Substitutions in a minibinder against D,D-heptose 1,7-bisphosphate phosphatase

The target was D,D-heptose 1,7-bisphosphate phosphatase from Alphaproteobacteria.

Target sequence: MSKVSKSPSVFLDRDGVLNKDIGYVHKPSQINWIPGAKEAVALLKNQGYLVFVVTNQSGIARGLYTEDEVEYLHAWMNTELLKSGGSSIDDFRYSPYHPAFENETYANFKNWRKPAPGMILDIIEKWPVDNLKSFLIGDRQSDIKAAEAANITGFLFNGGDLLTFVEAILASR

Starting binder sequence: RRIRFSGRFYRAEFEEGPPRGGAPRDAKVRLRSKSPRILRFLADFFRDFVKKNRYLAPFDLKLP

This is the structural model for those sequences.
């Protein structure tokens, strides 16, 4: 316990935070990066943060796209981050569940869908996260509620440049 | 400098050596993935990425 150093960590929503939310984004061709998003990830990594993505992807339960497509997209997004700033996201979680499409395949991910904290808690279990020095950025109240349920601070991003937003958070801490 | 690249179904680490015109010298890349599609994509990406970021001066001296 005393030999494991915990790290400040950031939990990012994907749609509306990293990329523009045009609905059911699941392919690289559909990614339009939010201004400053790549730079914000690089800044956080350069400041010693672990950086994670936690995203609701109910399109999977709706049958609009697959888990493999989402996982491929996340790998591709990480290669784009690496190319642009030499940094990348440390891990991703997505919730394939939607209550309107309850089926046995995805029922186990009910508690992963924000505002439930399951994705955040799974990361905290598997990574050395320092909750007190950690925060979440999301564009919806469900993101903030998921953060609160996981005992981390949430910040609501209202659009604009993500780098400027992250710089303001870091300056306040 | 260590570059860590990970996701749920893959992990790669590589160390960038001291810059000699920006190219990594001591890069180590190990890929693990449960998805053949993702593994093939990442293998192709890292092969090209490592190659393009090499400083060519030491290797130009070895070319005929």
């Amino acid at each position: 316990m005393s030999k494991v150093s915990k790290s400040p960590s950031v939990f990012l929503d994907r749609d509306g935070v990293l990329n523009k939310d045009i609905g059911y984004v699941h392919k690289p061709s559909q990614i339009n990066w939010i201004p400053g998003a790549k730079e914000a990830v690089a800044l956080l990594k350069n400041q010693g943060y672990l950086v994670f993505v936690v995203t609701n992807q109910s399109g999977i339960a709706r049958g609009l796209y697959t888990e493999d497509e989402v996982e491929y997209l996340h790998a591709w997004m990480n290669t784009e981050l690496l190319k642009s700033g030499g940094s990348s996201i440390d891990d991703f979680r997505y919730s394939p569940y939607h209550p309107a499409f309850e089926n046995e395949t995805y029922a186990n991910f009910k508690n992963w869908r924000k505002p439930a904290p399951g994705m955040i808690l799974d990361i905290i279990e598997k990574w050395p996260v320092d909750n007190l020095k950690s925060f979440l950025i999301g564009d919806r109240q469900s993101d903030i509620k998921a953060a609160e349920a996981a005992n981390i601070t949430g910040f609501l991003f209202n659009g604009g440049d993500l780098l400027t937003f992250v710089e303001a958070i870091l300056a306040s801490r | 400098r260590r570059i860590r690249f990970s996701g749920r179904f893959y992990r790669a680490e590589f160390e960038e050596g001291p810059p000699r015109g920006g190219a990594p010298r001591d890069a180590k890349v190990r890929l693990r993935s449960k998805s053949p599609r993702i593994l093939r994509f990442l293998a192709d990406f890292f092969r090209d990425f490592v190659k393009k970021n090499r400083y060519l001066a030491p290797f130009d001296l070895k070319l005929p």

All structures and binding effects described here came from computation rather than measurement.

In the p.Ser6Asn + p.Phe9Met design, predicted recognition of the target was poorer than for the starting binder. Ser6, in the binder's first strand, had made hydrogen bonds with target Asn78 and Asp90, and Phe9, in the following loop, had rested against target Glu71. The variant could not be placed reliably on the target. The larger asparagine may have crowded the strand, but the effects of the two substitutions could not be separated. The starting binder remained the running best.

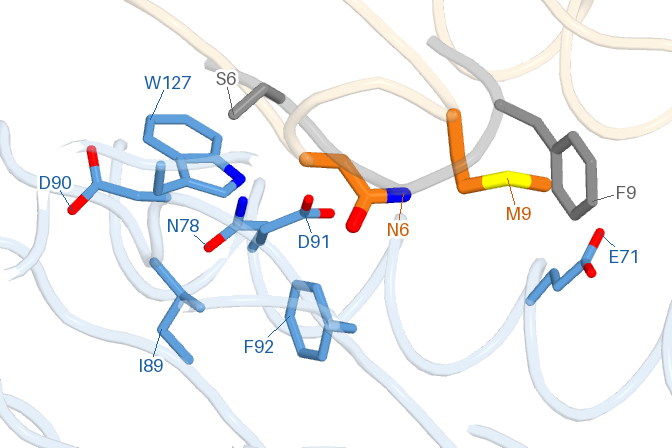
The p.Ser6Asn + p.Phe9Met sites near target Glu71, Asn78, Asp90, Asp91 and Phe92, with old side chains in gray, new ones in orange and target residues in blue. Throughout, dashed lines are the polar contacts of just the one model drawn; some don't hold up in repeat predictions, and the text doesn't count them.

With p.Phe9Asn + p.Phe45Trp in place, modelled binding was stronger than for the running best. Binder residue 9 exchanged its packing against target Glu71 for a backbone hydrogen bond to it. In the binder's helix, Trp45 covered target Thr79, Leu82 and Lys83, as phenylalanine had, but with a broader ring.

The binder's first strand also changed its contacts. Ser6 gained backbone-to-backbone hydrogen bonds with target Asp90 and Phe92, plus a hydrogen bond to Asp91, while releasing Asn78. Binder Arg4 lost its bond to target Ser88, and binder Phe5 its contact with target Thr79. Closer pairing with the target's strand plausibly helped, although neither substitution could be credited alone. Both were carried forward.

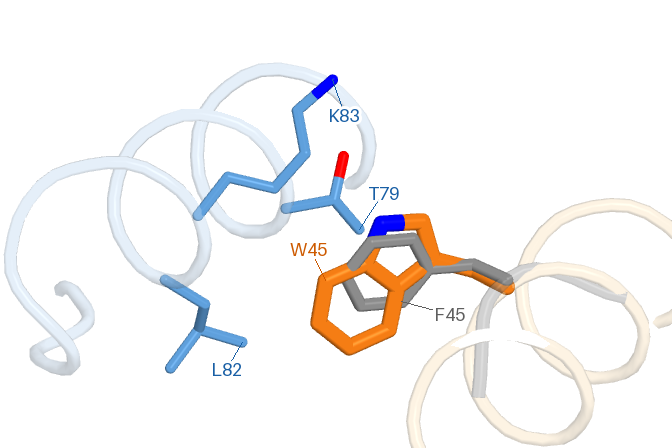
The p.Phe45Trp substitution beside target Thr79, Leu82 and Lys83.

Introduced into the binder, p.Gly7Phe + p.Ser35Ala severely compromised predicted affinity, and no dependable binding arrangement emerged. Gly7, in the binder's first strand, had only grazed target Glu71, Asp91 and Phe92, and there may have been no room for a ring. Binder Ser35, in a loop just before the helix, had hydrogen-bonded to target Asp68, which alanine's methyl group cannot do. Either change could have been responsible, and both were dropped.

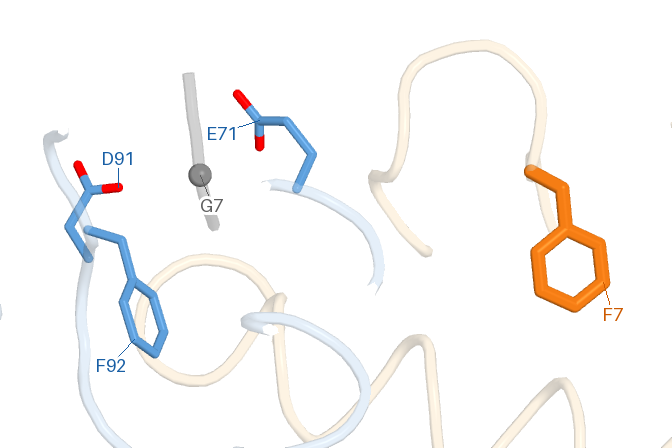
The p.Gly7Phe variant laid onto the earlier design's pose, near target Glu71, Asp91 and Phe92.

The binder was next changed by p.Arg37Met, and what followed was an impairment of computed binding. Arg37, early in the binder's helix, had formed a salt bridge with target Asp68 while lying against Tyr72. Methionine kept the tyrosine contact but lost the bridge, and the hydrogen bond from binder Ser35 to Asp68 went too. This suggested that packing alone was insufficient here, and that arginine's long reach and charged guanidinium group helped secure the aspartate. Arg37 was retained.

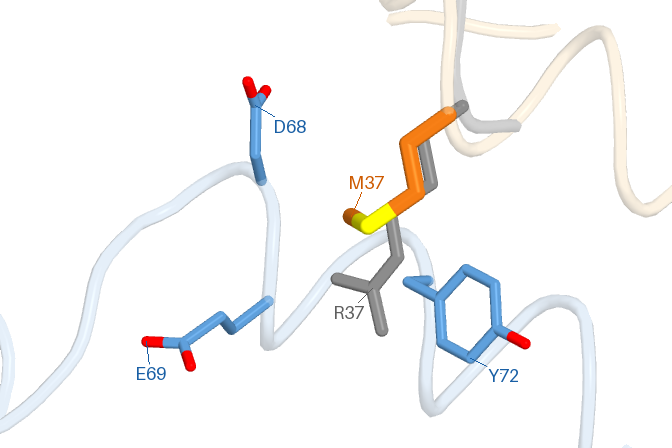
The p.Arg37Met substitution with target Asp68, Glu69 and Tyr72.

Incorporating p.Ile38Phe sharply reduced predicted affinity. Ile38, in the binder's helix, had fitted against target Glu71 and Tyr72, and phenylalanine reached Ala75 as well. However, binder Ser35 and Arg37 both lost their bonds to target Asp68, and binder Tyr10 lost its hydrogen bond to the backbone of target Ala75. The bulky ring probably displaced its neighbours, so that the added packing cost more than it returned. The running best kept isoleucine.

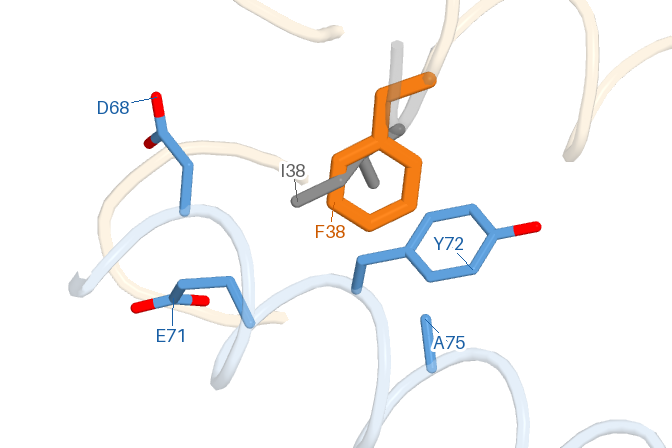
The p.Ile38Phe substitution among target Asp68, Glu71, Tyr72 and Ala75.

In the p.Tyr10Leu + p.Ile38Lys design, modelled recognition was far poorer, and the position of the binder was uncertain. Tyr10, in the binder's second strand, had touched target Glu71 and Ala75 and hydrogen-bonded to the latter's backbone. Leucine lacks both its ring and its hydroxyl. At binder position 38, lysine might have seemed suited to the acidic residues nearby, but it put a long, charged chain where a compact hydrophobic one had fitted against target Glu71 and Tyr72. Neither substitution was kept.

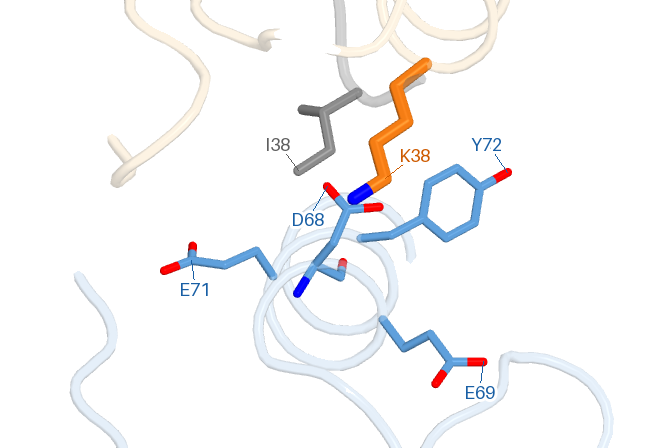
The p.Ile38Lys variant laid onto the earlier design's pose, with target Asp68, Glu69, Glu71 and Tyr72.

With p.Arg8Lys + p.Arg37Leu in place, predicted binding was much weaker than for the running best. Binder Arg8, in the loop after the first strand, had made a salt bridge with target Glu67 and a backbone hydrogen bond to Glu71, while nestling against Tyr94, Phe109 and Trp112. Lysine preserved all of this except the tryptophan contact, perhaps because it lacks arginine's flat face. Binder Leu37 lost the bridge to target Asp68 and scarcely reached Tyr72, and binder Ser35 again let go of Asp68. These losses echoed those with methionine, though Lys8 may have added to the damage. Both arginines stayed.

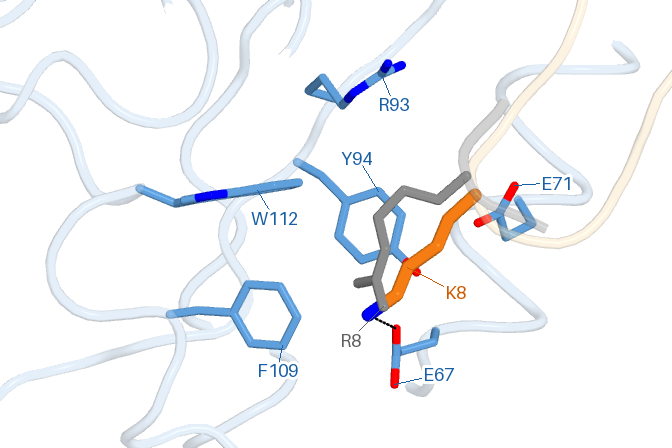
The p.Arg8Lys substitution with target Glu67, Glu71, Tyr94, Phe109 and Trp112.

Introduced into the binder, p.Arg20Lys + p.Pro58Glu improved computed affinity. Neither position 20, in a loop, nor position 58, in the binder's fourth strand, made lasting contact with the target before or after. The only interface change was the loss of the backbone hydrogen bond from binder Arg8 to target Glu71, so the contacts did not explain the gain. Proline lacks the backbone NH used in strand pairing, and replacing it may have steadied the binder's fold. This design became the running best.

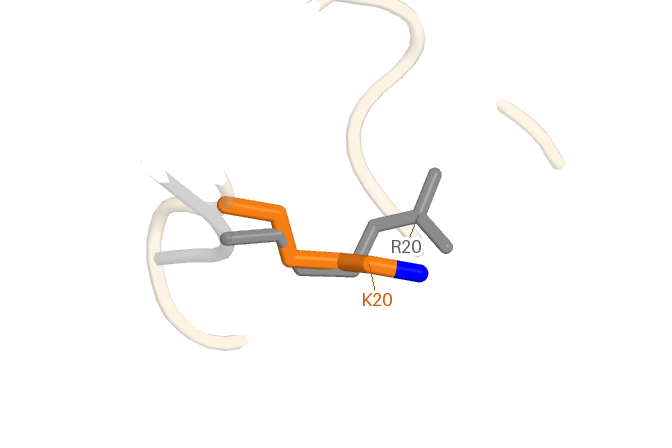
The p.Arg20Lys substitution, with no target residue close enough to be drawn.

The binder was then changed by p.Ser35Gln + p.Leu42Pro. A severe impairment of predicted binding followed, with no trustworthy model of the complex. Glutamine is polar but longer than serine, and may have been unable to reproduce the hydrogen bond from binder position 35 to target Asp68. Binder Leu42 had only brushed target Ala75 and Thr79, but it lay within the contacting helix, which proline could kink. The pair was discarded without either being singled out.

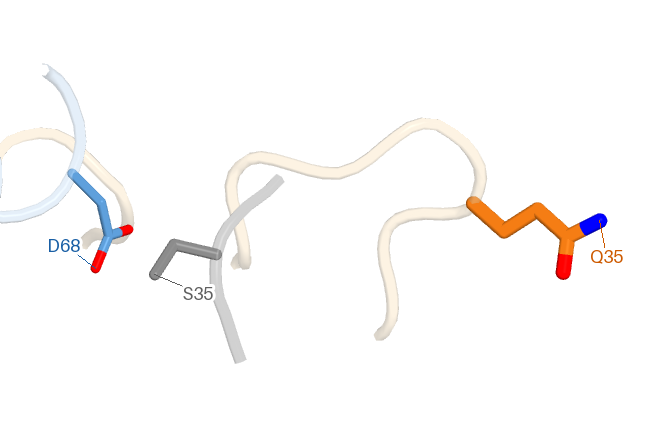
The p.Ser35Gln variant laid onto the earlier design's pose, beside target Asp68.

Incorporating p.Asn9Phe + p.Ser35Pro greatly reduced expected affinity and left the binding mode unresolved. Binder Asn9 had by now engaged target Glu71 through packing and through backbone and side-chain hydrogen bonds. Phenylalanine has no polar side chain to offer, although the starting binder had accommodated it. Proline removed the hydroxyl with which binder Ser35 could bond to target Asp68, and would also restrict the loop. Every replacement of Ser35 had fared badly, but always alongside another substitution, so its importance remained an inference. The running best was unchanged.

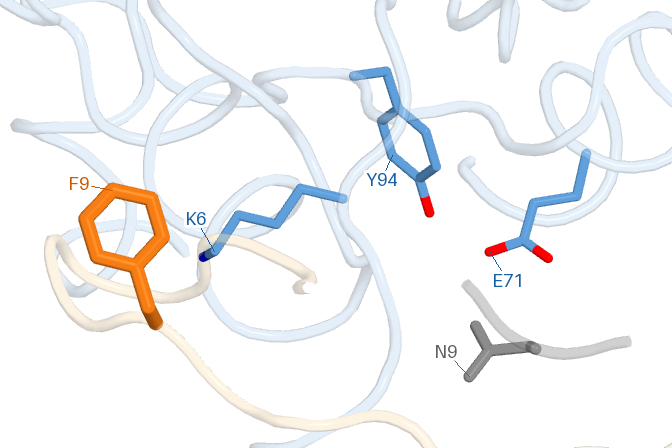
The p.Asn9Phe variant laid onto the earlier design's pose, with target Lys6, Glu71 and Tyr94.

In the p.Tyr10Leu design, predicted recognition of the target was intact. Leucine gave up the tyrosine's contact with target Glu71 and its hydrogen bond to Ala75, which it now only skimmed. Binder Ser6 lost its bond to target Asp91, and binder Asn9 its backbone bond to target Glu71. In apparent compensation, the backbone of binder Gly7 bonded to Asp91, and binder Leu42 settled against target Ala75. This tolerance pointed to Lys38 as the likelier problem in the earlier pair containing Leu10. With no gain, leucine was not adopted.

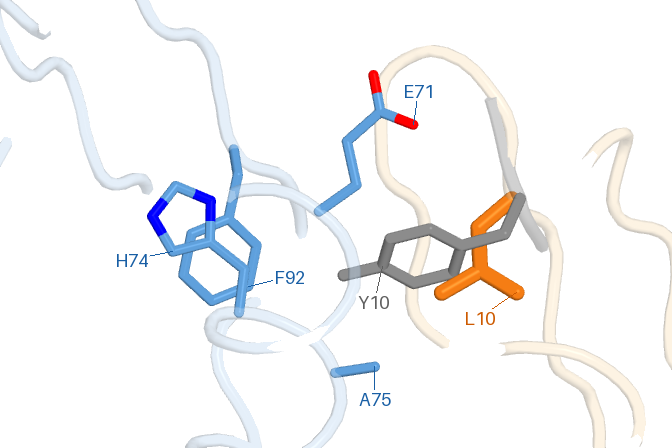
The p.Tyr10Leu substitution with target Glu71, His74, Ala75 and Phe92.

With p.Tyr10Phe in place, modelled binding was stronger than for the running best. Removing the hydroxyl ended the hydrogen bond to the backbone of target Ala75, but the ring kept its contacts with Glu71 and Ala75 and added His74. Binder Arg8 regained its backbone bond to target Glu71 and binder Leu42 met target Ala75, while binder Asn9 lost its side-chain bond to Glu71. Taken with the leucine result, this suggested that the hydroxyl was dispensable and that a plain aromatic ring fitted the surface best. Phe10 was carried forward.

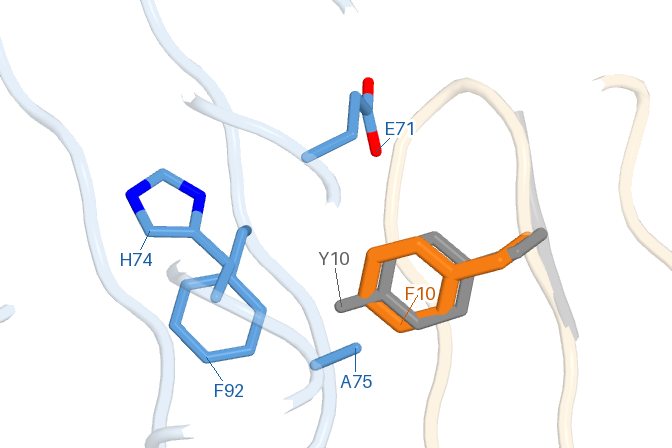
The p.Tyr10Phe substitution against target Glu71, His74, Ala75 and Phe92.

Introduced into the binder, p.Ala23Leu + p.Lys52Glu left predicted affinity about the same. Position 23, in a loop, and position 52, late in the helix, had no persistent target contact in either form, which probably explained why added bulk and a reversed charge were tolerated. Binder Leu42 lost its contact with target Ala75 at no evident cost. The substitutions were not retained.

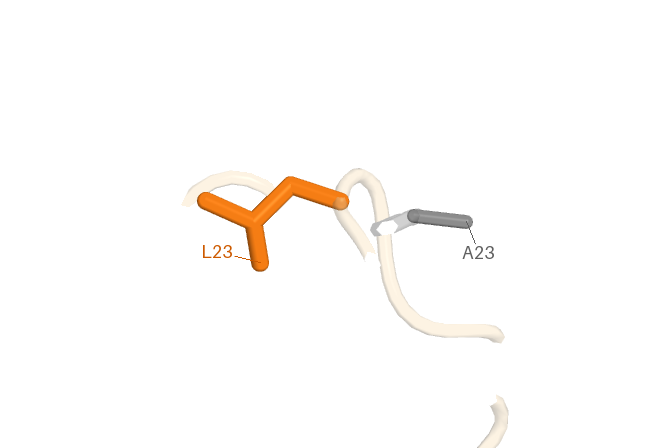
The p.Ala23Leu substitution, with no target residue near enough to appear.

The binder was changed by p.Phe10Tyr + p.Arg37Lys, and computed binding was impaired. Binder Tyr10 restored the hydrogen bond to the backbone of target Ala75 but lost His74, and binder Leu42 slipped away from Ala75. Binder Lys37 still touched target Tyr72 but, despite its positive charge, made no salt bridge with Asp68. Charge alone therefore seemed insufficient for that bridge. Because tyrosine had already ranked below phenylalanine, the decline could not be assigned to lysine alone. Phe10 and Arg37 stayed.

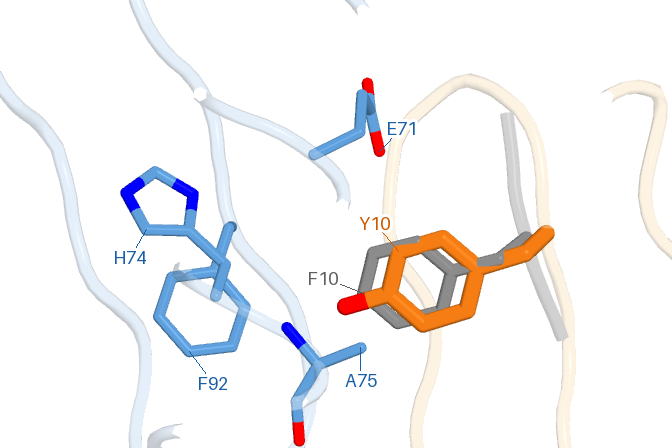
The p.Phe10Tyr substitution with target Glu71, His74, Ala75 and Phe92.

Incorporating p.Lys28Arg did not appreciably alter predicted affinity. Neither side chain engaged the target from this position in the binder's third strand. Elsewhere, binder Arg8 traded its backbone bond to target Glu71 for a hydrogen bond to Tyr94, and binder Phe41 gained contact with target Ala75. These shifts brought no net benefit, and Lys28 was kept.

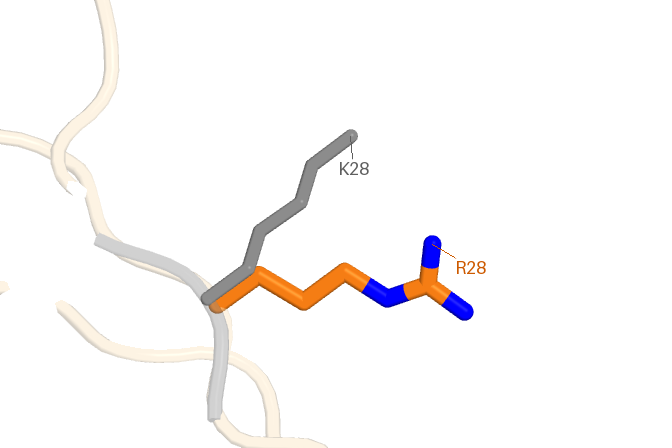
The p.Lys28Arg substitution, with no target residue within drawing range.

In the p.Lys20Arg design, modelled recognition was essentially unchanged. The binder's loop residue again made no sustained contact with the target. Since this reversal undid half of p.Arg20Lys + p.Pro58Glu without penalty, Glu58 was the more probable source of that earlier gain. The running best kept Lys20.

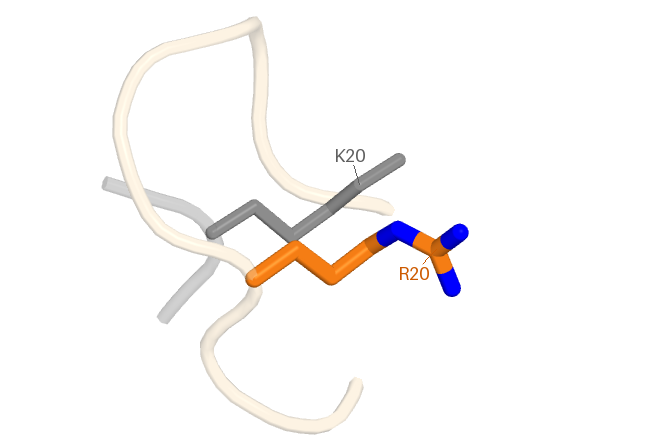
The p.Lys20Arg substitution, with no target residue close enough to be shown.

The best design overall carried p.Phe9Asn + p.Tyr10Phe + p.Arg20Lys + p.Phe45Trp + p.Pro58Glu. Its predicted binding was far better than that of the starting binder, and its interface was modelled with confidence.

Final binder sequence: RRIRFSGRNFRAEFEEGPPKGGAPRDAKVRLRSKSPRILRFLADWFRDFVKKNRYLAEFDLKLP

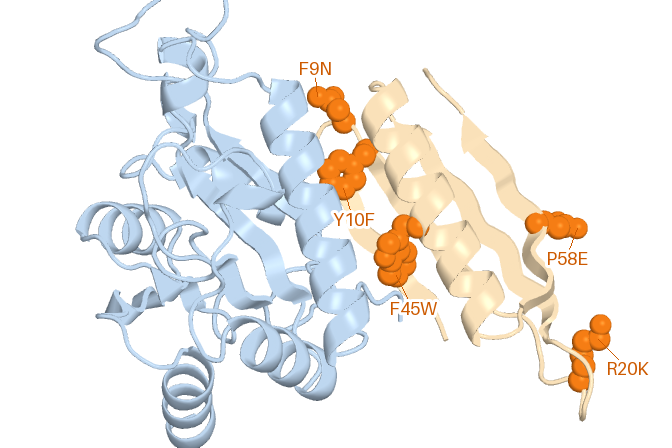
The whole final complex, with the target in pale blue, the binder in pale orange and side chains that differ from the start as orange spheres.

Against this target, the predictions favored a binder strand that paired through Ser6 with target Asp90 and Phe92, next to a small Gly7. They favored Arg8 to reach target Glu67 and its aromatic neighbours Tyr94, Phe109 and Trp112, followed by Asn9 at target Glu71 and a ring without a hydroxyl, Phe10, against target His74 and Ala75. Target Asp68 was best served by the short, polar Ser35 together with Arg37. Along the binder's helix, compact Ile38, Phe41, Leu42 and Trp45 supplied hydrophobic cover from target Glu71 to Lys83. Away from the interface, glutamate appeared preferable to proline at binder position 58, while positions 20, 23, 28 and 52 tolerated the changes tried.

The predictions argued most directly against a bulky ring at binder position 38 and against giving up Arg37. Less certainly, because the evidence came from paired substitutions, they disfavored lysine at 38, larger side chains at 6 or 7, replacement of Arg8 or Ser35, and proline within the helix.